# Shaping a nanobody against a RelE/ParE family toxin

The target is a type II toxin-antitoxin system RelE/ParE family toxin from candidate-phyla bacteria, possibly a single domain of it.

Target sequence: MHFTFSESASRDVKKLPKNIQKRLRTKLRHCQSAAEPLSFGKRLSKHQVATHRFRVGAYRLLVKQTGQELRILRVRHRKDVYKT

Starting nanobody (VHH): EVQLVESGGGLVEAGGSLRLSCVASGLTSSLKVEAWFRQVPGQEREFVSHIYVNFGFPYYADSVKGRFTISRDNAKNAMYLQMNELKPDDTAVYYCAAAESFTGSLGDAKAYKFWGQGTQVTVSS

Co-folded model of the target and the binder:
């Protein structure tokens, strides 16, 4: 499995502090190299588009799995997720 | 426009190393993803690796994972491919490519709008 980024997710990441971007890169490389990459996330049964949610510190990643692709849709701070 | 120029190809013995460079010039601020492809005469271009320009997140084809490392120097608008543990099967013309979009299959050559002229890598047994 491999991670890809939507345009929205790329914009979200670009706005993050450099240290958070580094943590995100490190976590994603670790998850991608693991035997079970999805075990690092939580399955979402009621979301209209996303299939999983991953966590990196205080940030949440909405992910849609399609086959071997893990497409990151959004990257949001935990506080901002509830503000919709 | 964007122009891509590869360098660093050559002849190397099996087990050796080479470092390829790709320098982008022109309207480079629009680039989102850069990649390496390779081609053996009579075959289609094969995906090797890509990297997101601003985020720096790499991805590798299974055939090169663990042996090749893609990187980027954003200050120089340069992308690199460090190739270690080279095998005769790695012999090909290596192309750098660039895309202005994150959409589509980034392992597919059709996702990339800009291409370099290619640099020959030959690995002798």
């Amino acid at each position: 499995m491999h991670f890809t980024f939507s345009e929205s997710a790329s914009r979200d990441v670009k706005k993050l502090p450099k240290n958070i971007q580094k943590r995100l890169r490190t976590k994603l490389r670790h998850c991608q190299s693991a035997a079970e990459p999805l075990s690092f996330g939580k399955r979402l049964s009621k979301h209209q588009v996303a299939t999983h949610r991953f966590r990196v510190g205080a940030y949440r990643l909405l992910v849609k799995q399609t086959g071997q692709e893990l497409r990151i849709l959004r990257v949001r701070h935990r506080k901002d997720v509830y503000k919709t | 426009e964007v122009q891509l120029v590869e360098s660093g190809g050559g002849l190397v013995e099996a087990g050796g190393s080479l470092r390829l460079s790709c320098v982008a010039s022109g309207l480079t601020s629009s680039l989102k993803v850069e990649a390496w492809f390779r081609q053996v005469p009579g075959q289609e271009r094969e995906f090797v690796s890509h990297i997101y320009v601003n985020f720096g997140f790499p991805y590798y084809a299974d055939s090169v994972k663990g042996r090749f490392t893609i990187s980027r120097d954003n200050a120089k608008n340069a992308m690199y491919l460090q190739m270690n543990e080279l095998k005769p099967d790695d012999t090909a013309v290596y192309y750098c490519a660039a895309a202005e979009s994150f959409t589509g299959s980034l392992g597919d050559a059709k996702a990339y709008k800009f291409w370099g002229q290619g640099t020959q890598v030959t690995v002798s047994s």

Residues are numbered sequentially along each chain, not by an antibody scheme. The site on the target combines helical residues (E7, S10, V13, K14, Q21, L24, R25, L28, Q32), strand residues (H2, T4, F5, E69, R71) and the loop residues M1 and S6. It offers both hydrophobic and charged side chains.

All structures here, and all verdicts on binding, come from computation rather than measurement. Each variant mutates the binder and is compared with the best design so far. At first that is the starting nanobody, which cannot be placed reliably on the target.

## 1. F55I

F55 lies in the binder's CDR2 and has no known partners yet. Against the starting design, F55I is a predicted tie, so it is not kept. The placement stays uncertain, but a branched hydrocarbon appears to be an acceptable substitute for the ring.

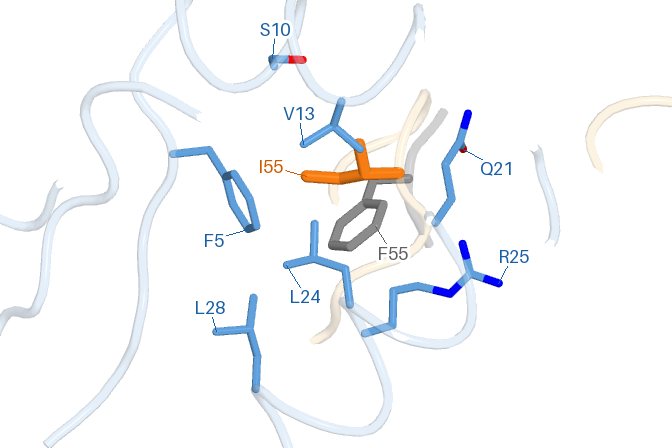
F55I near target F5, V13, L24 and L28, with the old side chain gray, the new one orange and target residues blue. Dashes in these pictures mark polar contacts in a single prediction; only those that persist from model to model count as bonds in the text.

## 2. F102Y

This mutation adds a hydroxyl to F102 in CDR3, whose contacts are also unknown. Scoring F102Y suggests poorer binding to the target, and phenylalanine stays. With the complex still ill defined, no contact explains the loss.

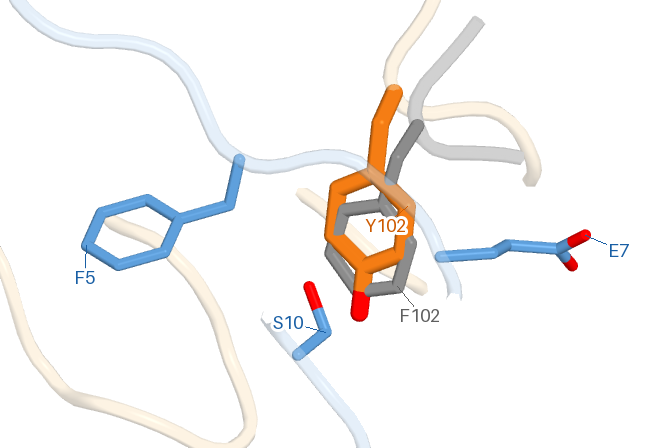
F102Y with target F5, E7 and S10.

## 3. F55Q

Glutamine puts a polar amide in place of the CDR2 ring at 55. Predicted binding under F55Q is impaired, and the mutation is dropped. No dependable pose emerges, though the contrast with isoleucine suggests a preference for a nonpolar side chain.

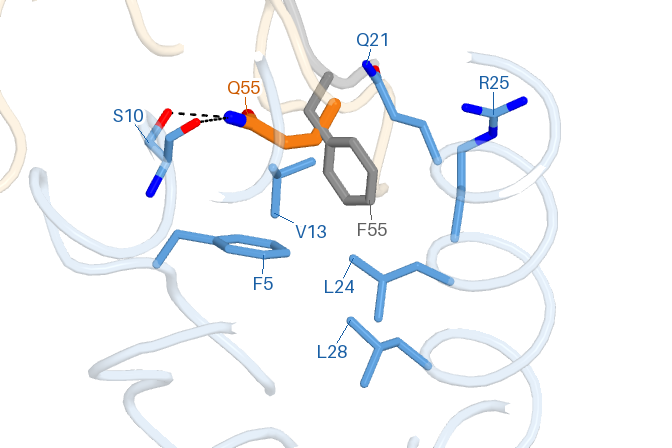
F55Q with target residues including F5, V13, L24 and L28.

## 4. F57L

F57 is another CDR2 phenylalanine without assigned contacts. F57L and the best design so far come out level in the prediction, so F57 remains. The pose is still unsettled, but leucine may supply enough hydrophobic bulk at this stage.

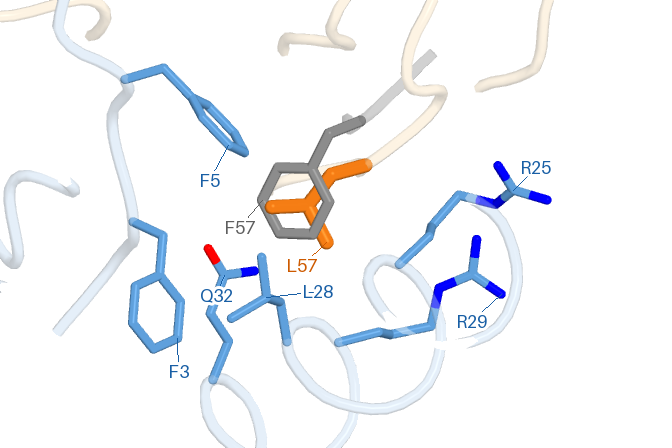
F57L with target residues including F3, F5, R25 and L28.

## 5. F55D

Aspartate replaces F55 with a short, negatively charged side chain. The calculation points to poorer binding, and the variant is set aside. It too lacks a trustworthy pose. As with glutamine, polarity seems unwelcome here, even against a target rich in lysine and arginine.

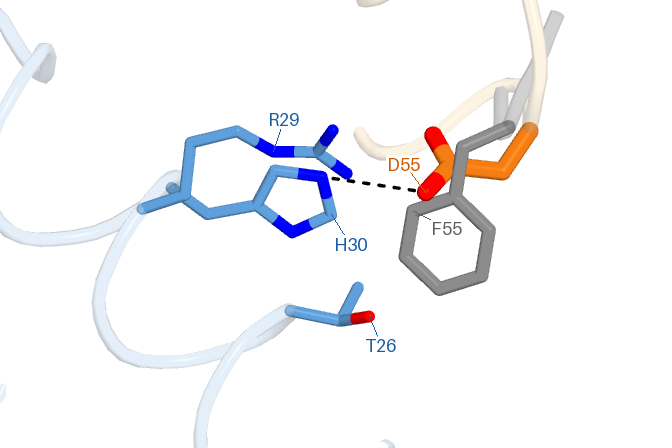
F55D with target T26, R29 and H30, the old binder overlaid on the new pose.

## 6. Y52H

The CDR2 residue Y52, its partners still undefined, becomes a smaller, more polar ring. Binding is predicted to suffer under Y52H, so tyrosine stays. The model remains too uncertain to show why.

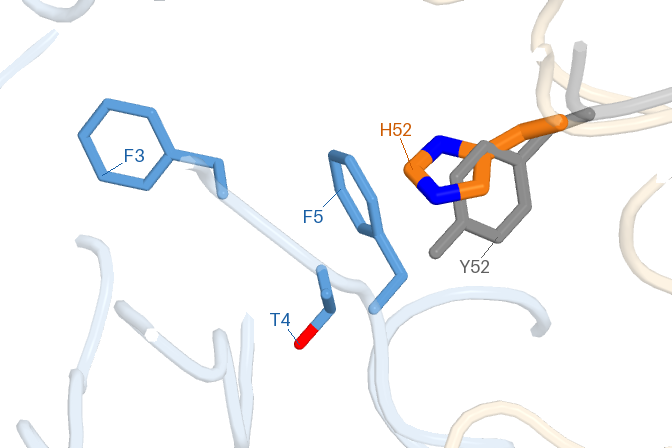
Y52H with target F3, T4 and F5.

## 7. F57Y

Tyrosine keeps the ring at 57 and adds a hydroxyl. In predicted binding, the advantage goes to the best design so far, still the starting nanobody. There is again no reliable pose, but since leucine is tolerated, the polar group is a plausible culprit.

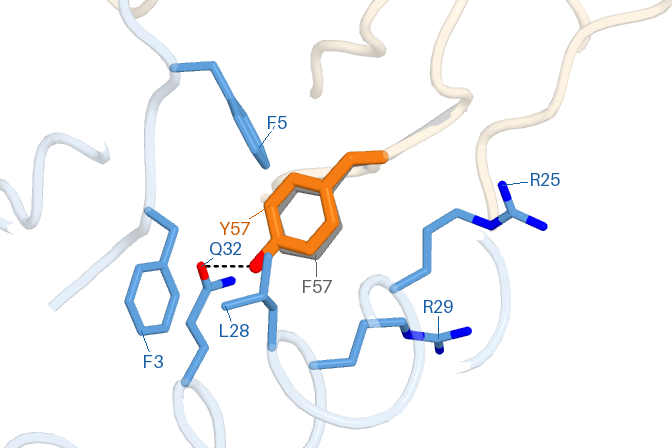
F57Y with target residues including F5, R25, L28 and Q32.

## 8. G104T

G104 in CDR3 has no side chain and no established contacts. Scoring G104T suggests better binding, and this variant becomes the best design so far.

The nanobody now takes a well-defined position, with T104 resting against R71 on a target strand. Threonine is branched at its beta carbon and restricts the backbone much more than glycine does. It probably helps both by adding contact surface and by steadying the loop.

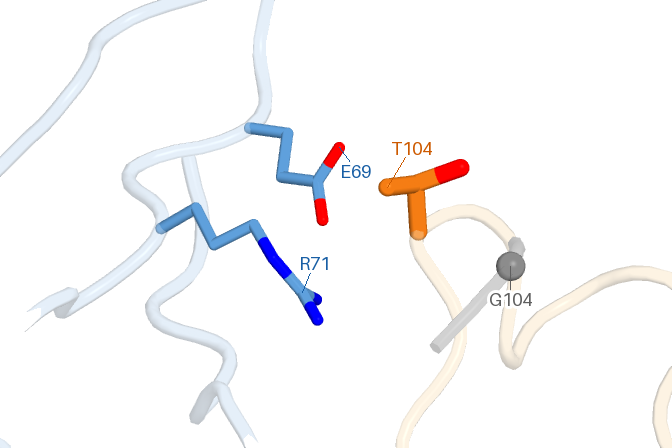
G104T with target E69 and R71, the old binder overlaid on the new pose.

## 9. F57Y

The same mutation now enters the G104T background, where F57 lies against target R25, L28, R29 and Q32. Predicted binding is severely impaired, and F57 is retained.

The defined pose disappears. The ring probably sits among leucine and the hydrocarbon stretches of longer side chains, where a hydroxyl would give up water without finding a partner. This fits both tyrosine variants and the tolerance of leucine.

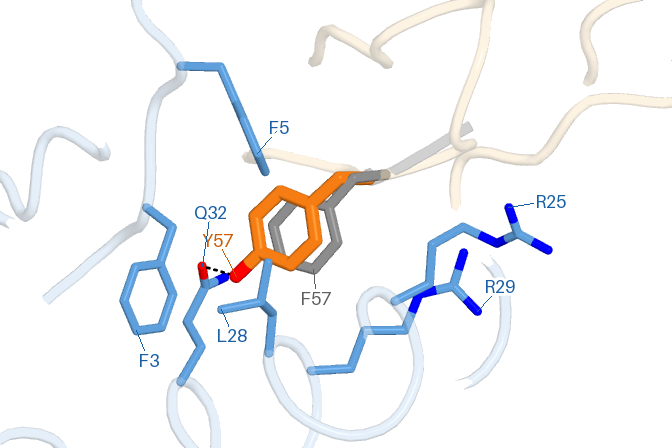
F57Y in the G104T background, with target residues including R25, L28, R29 and Q32.

## 10. F55I

With T104 in place, F55 touches target F5, V13, Q21, L24, R25 and L28, and its backbone hydrogen-bonds to R25. Against this design, F55I has the predicted advantage and is carried forward.

I55 keeps the hydrogen bond but nestles against only F5 and V13, while binder F57 gains contact with target F3. The more compact side chain may let CDR2 settle more comfortably, so touching more residues need not mean fitting better. The same mutation ties in variant 1, which suggests that its benefit depends on T104.

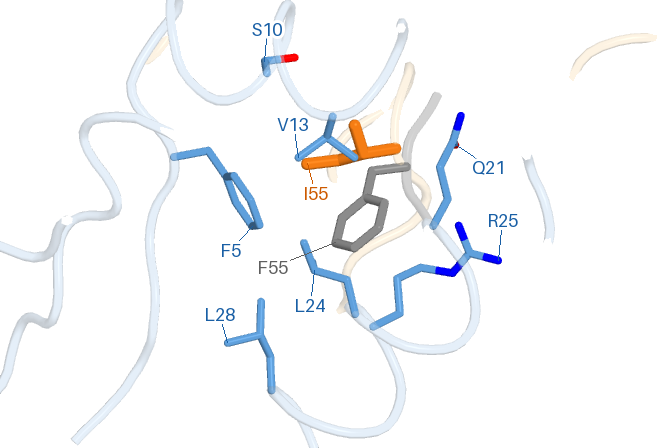
F55I in the G104T background, with target residues including F5, V13, R25 and L28.

## 11. S105G

S105 in CDR3 makes no lasting contact with the target. Scoring S105G suggests unchanged binding, so serine stays. Glycine makes no steady contact either, and this side chain seems to matter little to the interface.

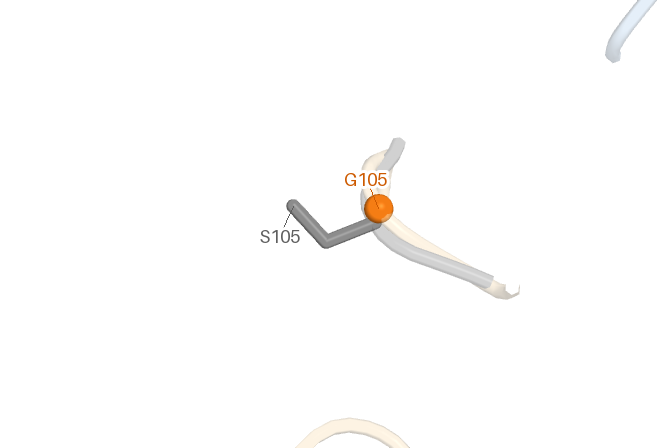
S105G, with no target residue near enough to be drawn.

## 12. I55L

I55 meets target F5 and V13, with a backbone hydrogen bond to R25. Leucine has the same atoms but branches one carbon further out. Modelled binding under I55L is impaired, and isoleucine stays.

L55 keeps those contacts and also reaches target S10, so no lost contact explains the result. Shape is the likely issue: isoleucine's early branch may fit this surface, or hold the loop, better.

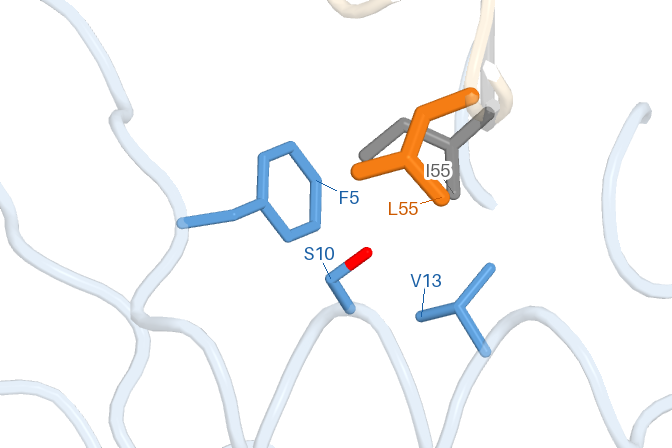
I55L with target F5, S10 and V13.

## 13. Y52W

Y52 lies along target T4 and F5 and hydrogen-bonds to the backbone of F5. Set against Y52W, the best design so far holds a large predicted advantage and stands.

With tryptophan, the binder can no longer be placed reliably. The larger ring system lacks tyrosine's hydroxyl and presumably cannot present its own donor to the target strand in the same way.

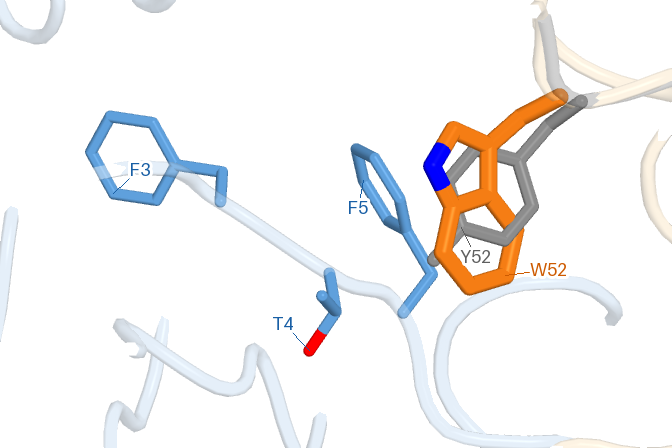
Y52W with target F3, T4 and F5.

## 14. T103P

T103 in CDR3 only grazes target R71. The prediction for T103P is poorer binding, so threonine is kept.

Proline grazes R71 too, and the changes appear elsewhere. Binder F102 loses its backbone hydrogen bond to target R71, binder T104 loses target E69, and binder Y59 loses target Q32. A new contact from binder L106 to target H2 does not compensate. Proline's rigid ring probably bends the loop away from the shape its neighbors need.

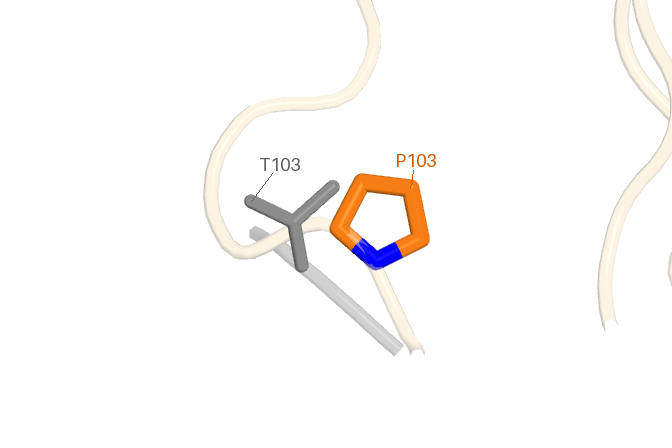
T103P, with no target residue near enough to be drawn.

## 15. Y52N

Asparagine offers a small amide in place of the tyrosine that covers target T4 and F5 and bonds to the F5 backbone. Binding under Y52N is predicted to be greatly impaired, and the mutation is discarded.

The pose again becomes uncertain. Asparagine can form hydrogen bonds but is probably too short to make this one. Histidine, tryptophan and asparagine all fall short, suggesting that the position needs both tyrosine's ring and the reach of its hydroxyl.

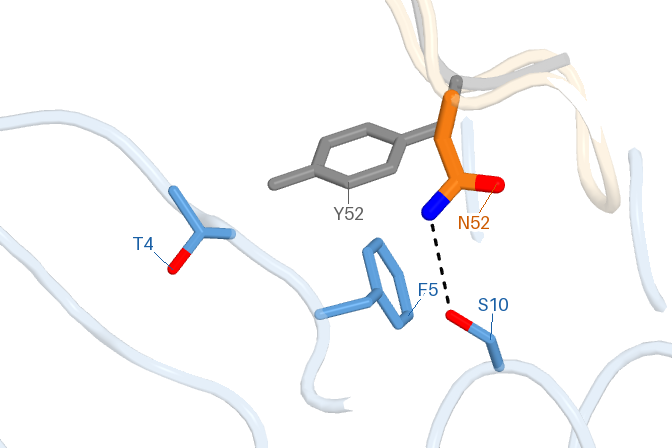
Y52N with target T4, F5 and S10.

## 16. G107L

G107 in CDR3 has no steady contact with the target. Against the best design so far, G107L has a large predicted advantage and joins G104T + F55I.

L107 leans on target H2, which also gains a hydrogen bond from binder H50. CDR2 adjusts as well: I55 reaches target K14 and F57 reaches V13, while F57 leaves target F3 and R29, and binder P58 leaves R29. Leucine probably fills vacant space beside the histidine ring and helps seat the whole nanobody, which would explain effects so far from the mutation.

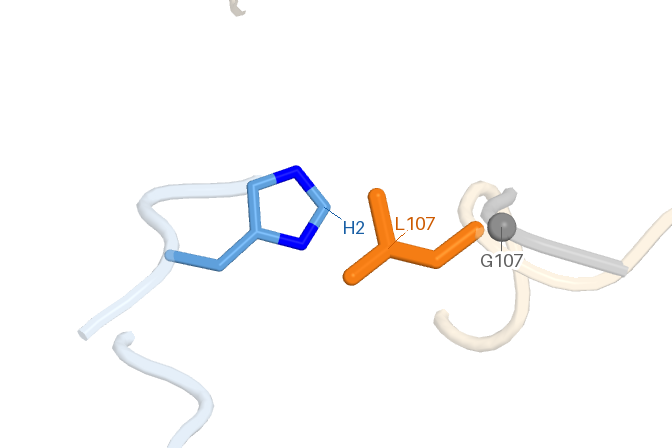
G107L with target H2.

## 17. I55Y

I55 now sits against target F5, V13 and K14. Scoring I55Y suggests much poorer binding, so isoleucine remains.

No dependable pose survives. Tyrosine brings back a bulky ring and adds a polar tip. Together with the phenylalanine, leucine, glutamine and aspartate results, this suggests that the spot favors a compact, nonpolar side chain of a particular shape.

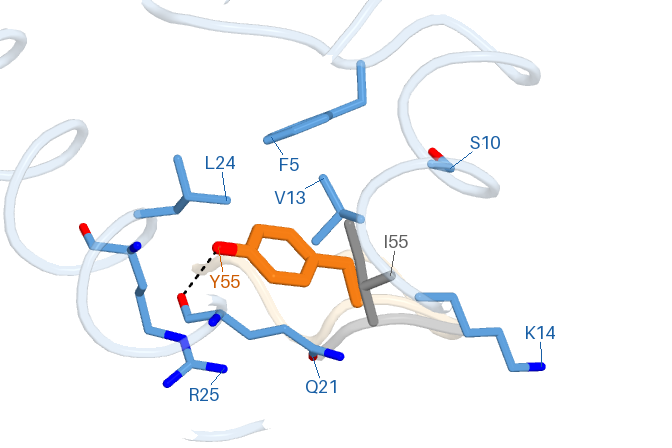
I55Y with target residues including F5, V13 and K14.

## 18. F102Y

In the current design, F102 covers target S6, E7 and S10, and its backbone hydrogen-bonds to R71. Predicted binding under F102Y is sharply impaired, and phenylalanine is kept.

Y102 still touches E7 and S10 and gains a hydrogen bond to S10, but it loses S6 and the bond to R71. Binder N54 also bonds to target S10, and F57 picks up target F3 and Q32. Meanwhile three binder-to-target contacts that came with L107 vanish: H50 to H2, I55 to K14 and F57 to V13. Accommodating the hydroxyl seems to shift the binder, at a cost the new hydrogen bonds do not repay. Variant 2 points the same way.

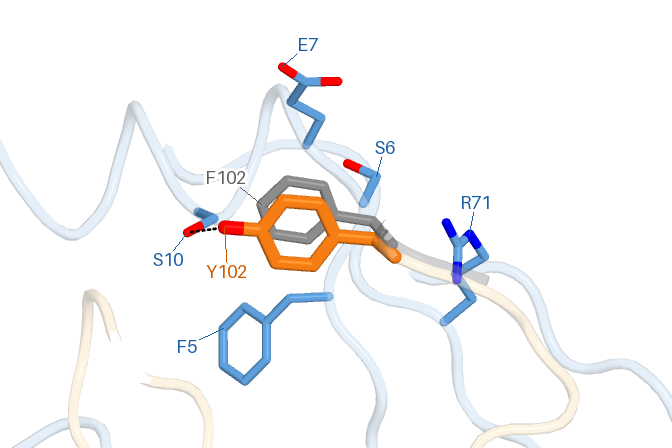
F102Y with target F5, S6, E7, S10 and R71.

## 19. N54A

N54 in CDR2 rests against target K14 and hydrogen-bonds to it through the binder backbone. Compared with N54A, the best design so far is far ahead in predicted binding, so asparagine stays.

The alanine variant has no reliable placement. Alanine could in principle make the same backbone bond, so the loss probably comes from the side chain. Asparagine may contribute through its contact with K14 or by supporting a turn in the loop.

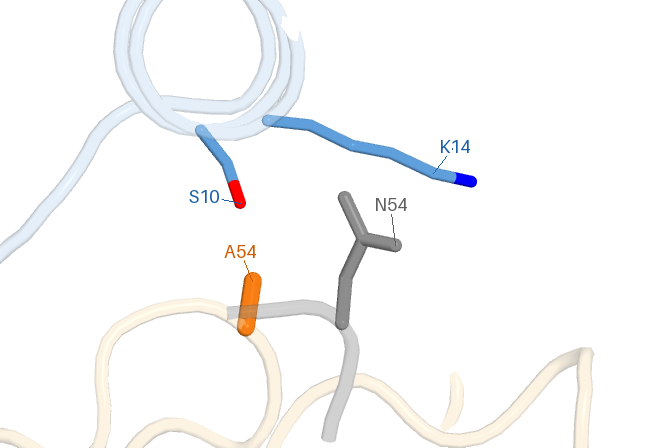
N54A with target S10 and K14.

## The resulting design

The best design overall is F55I + G104T + G107L. It is predicted to bind far better than the starting nanobody, and its modelled interface is well defined.

Final sequence: EVQLVESGGGLVEAGGSLRLSCVASGLTSSLKVEAWFRQVPGQEREFVSHIYVNIGFPYYADSVKGRFTISRDNAKNAMYLQMNELKPDDTAVYYCAAAESFTTSLLDAKAYKFWGQGTQVTVSS

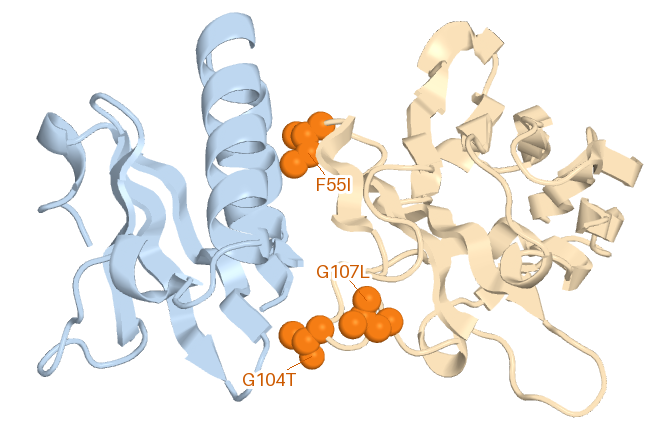
The whole final complex, with the target pale blue, the binder pale orange and the side chains that differ from the start as orange spheres.

## What this target wants from a binder

In CDR2, the predictions favor nonpolar side chains over the target's hydrophobic patch. Isoleucine at 55 meets target F5, V13 and K14, while phenylalanine at 57 covers F5, V13, L24, R25 and L28. Beside them, they favor tyrosine at 52, bonding to the target F5 backbone, and asparagine at 54, against K14. Binder H50 bonds to target H2, and binder Y59 touches H2 and Q32, though neither is varied here.

In CDR3, they favor phenylalanine at 102 against target S6, E7 and S10, with its backbone bonded to R71. Two glycines are better filled in: threonine at 104 meets target E69 and R71, and leucine at 107 meets H2. Position 105 tolerates serine or glycine.

The predictions argue against polar, charged or bulky replacements at 55, and even against leucine there. They also disfavor a hydroxyl on the ring at 57 or 102, histidine, tryptophan or asparagine at 52, alanine at 54 and proline at 103. Overall, they favor closely fitting side chains that preserve the hydrogen bonds already anchoring both loops.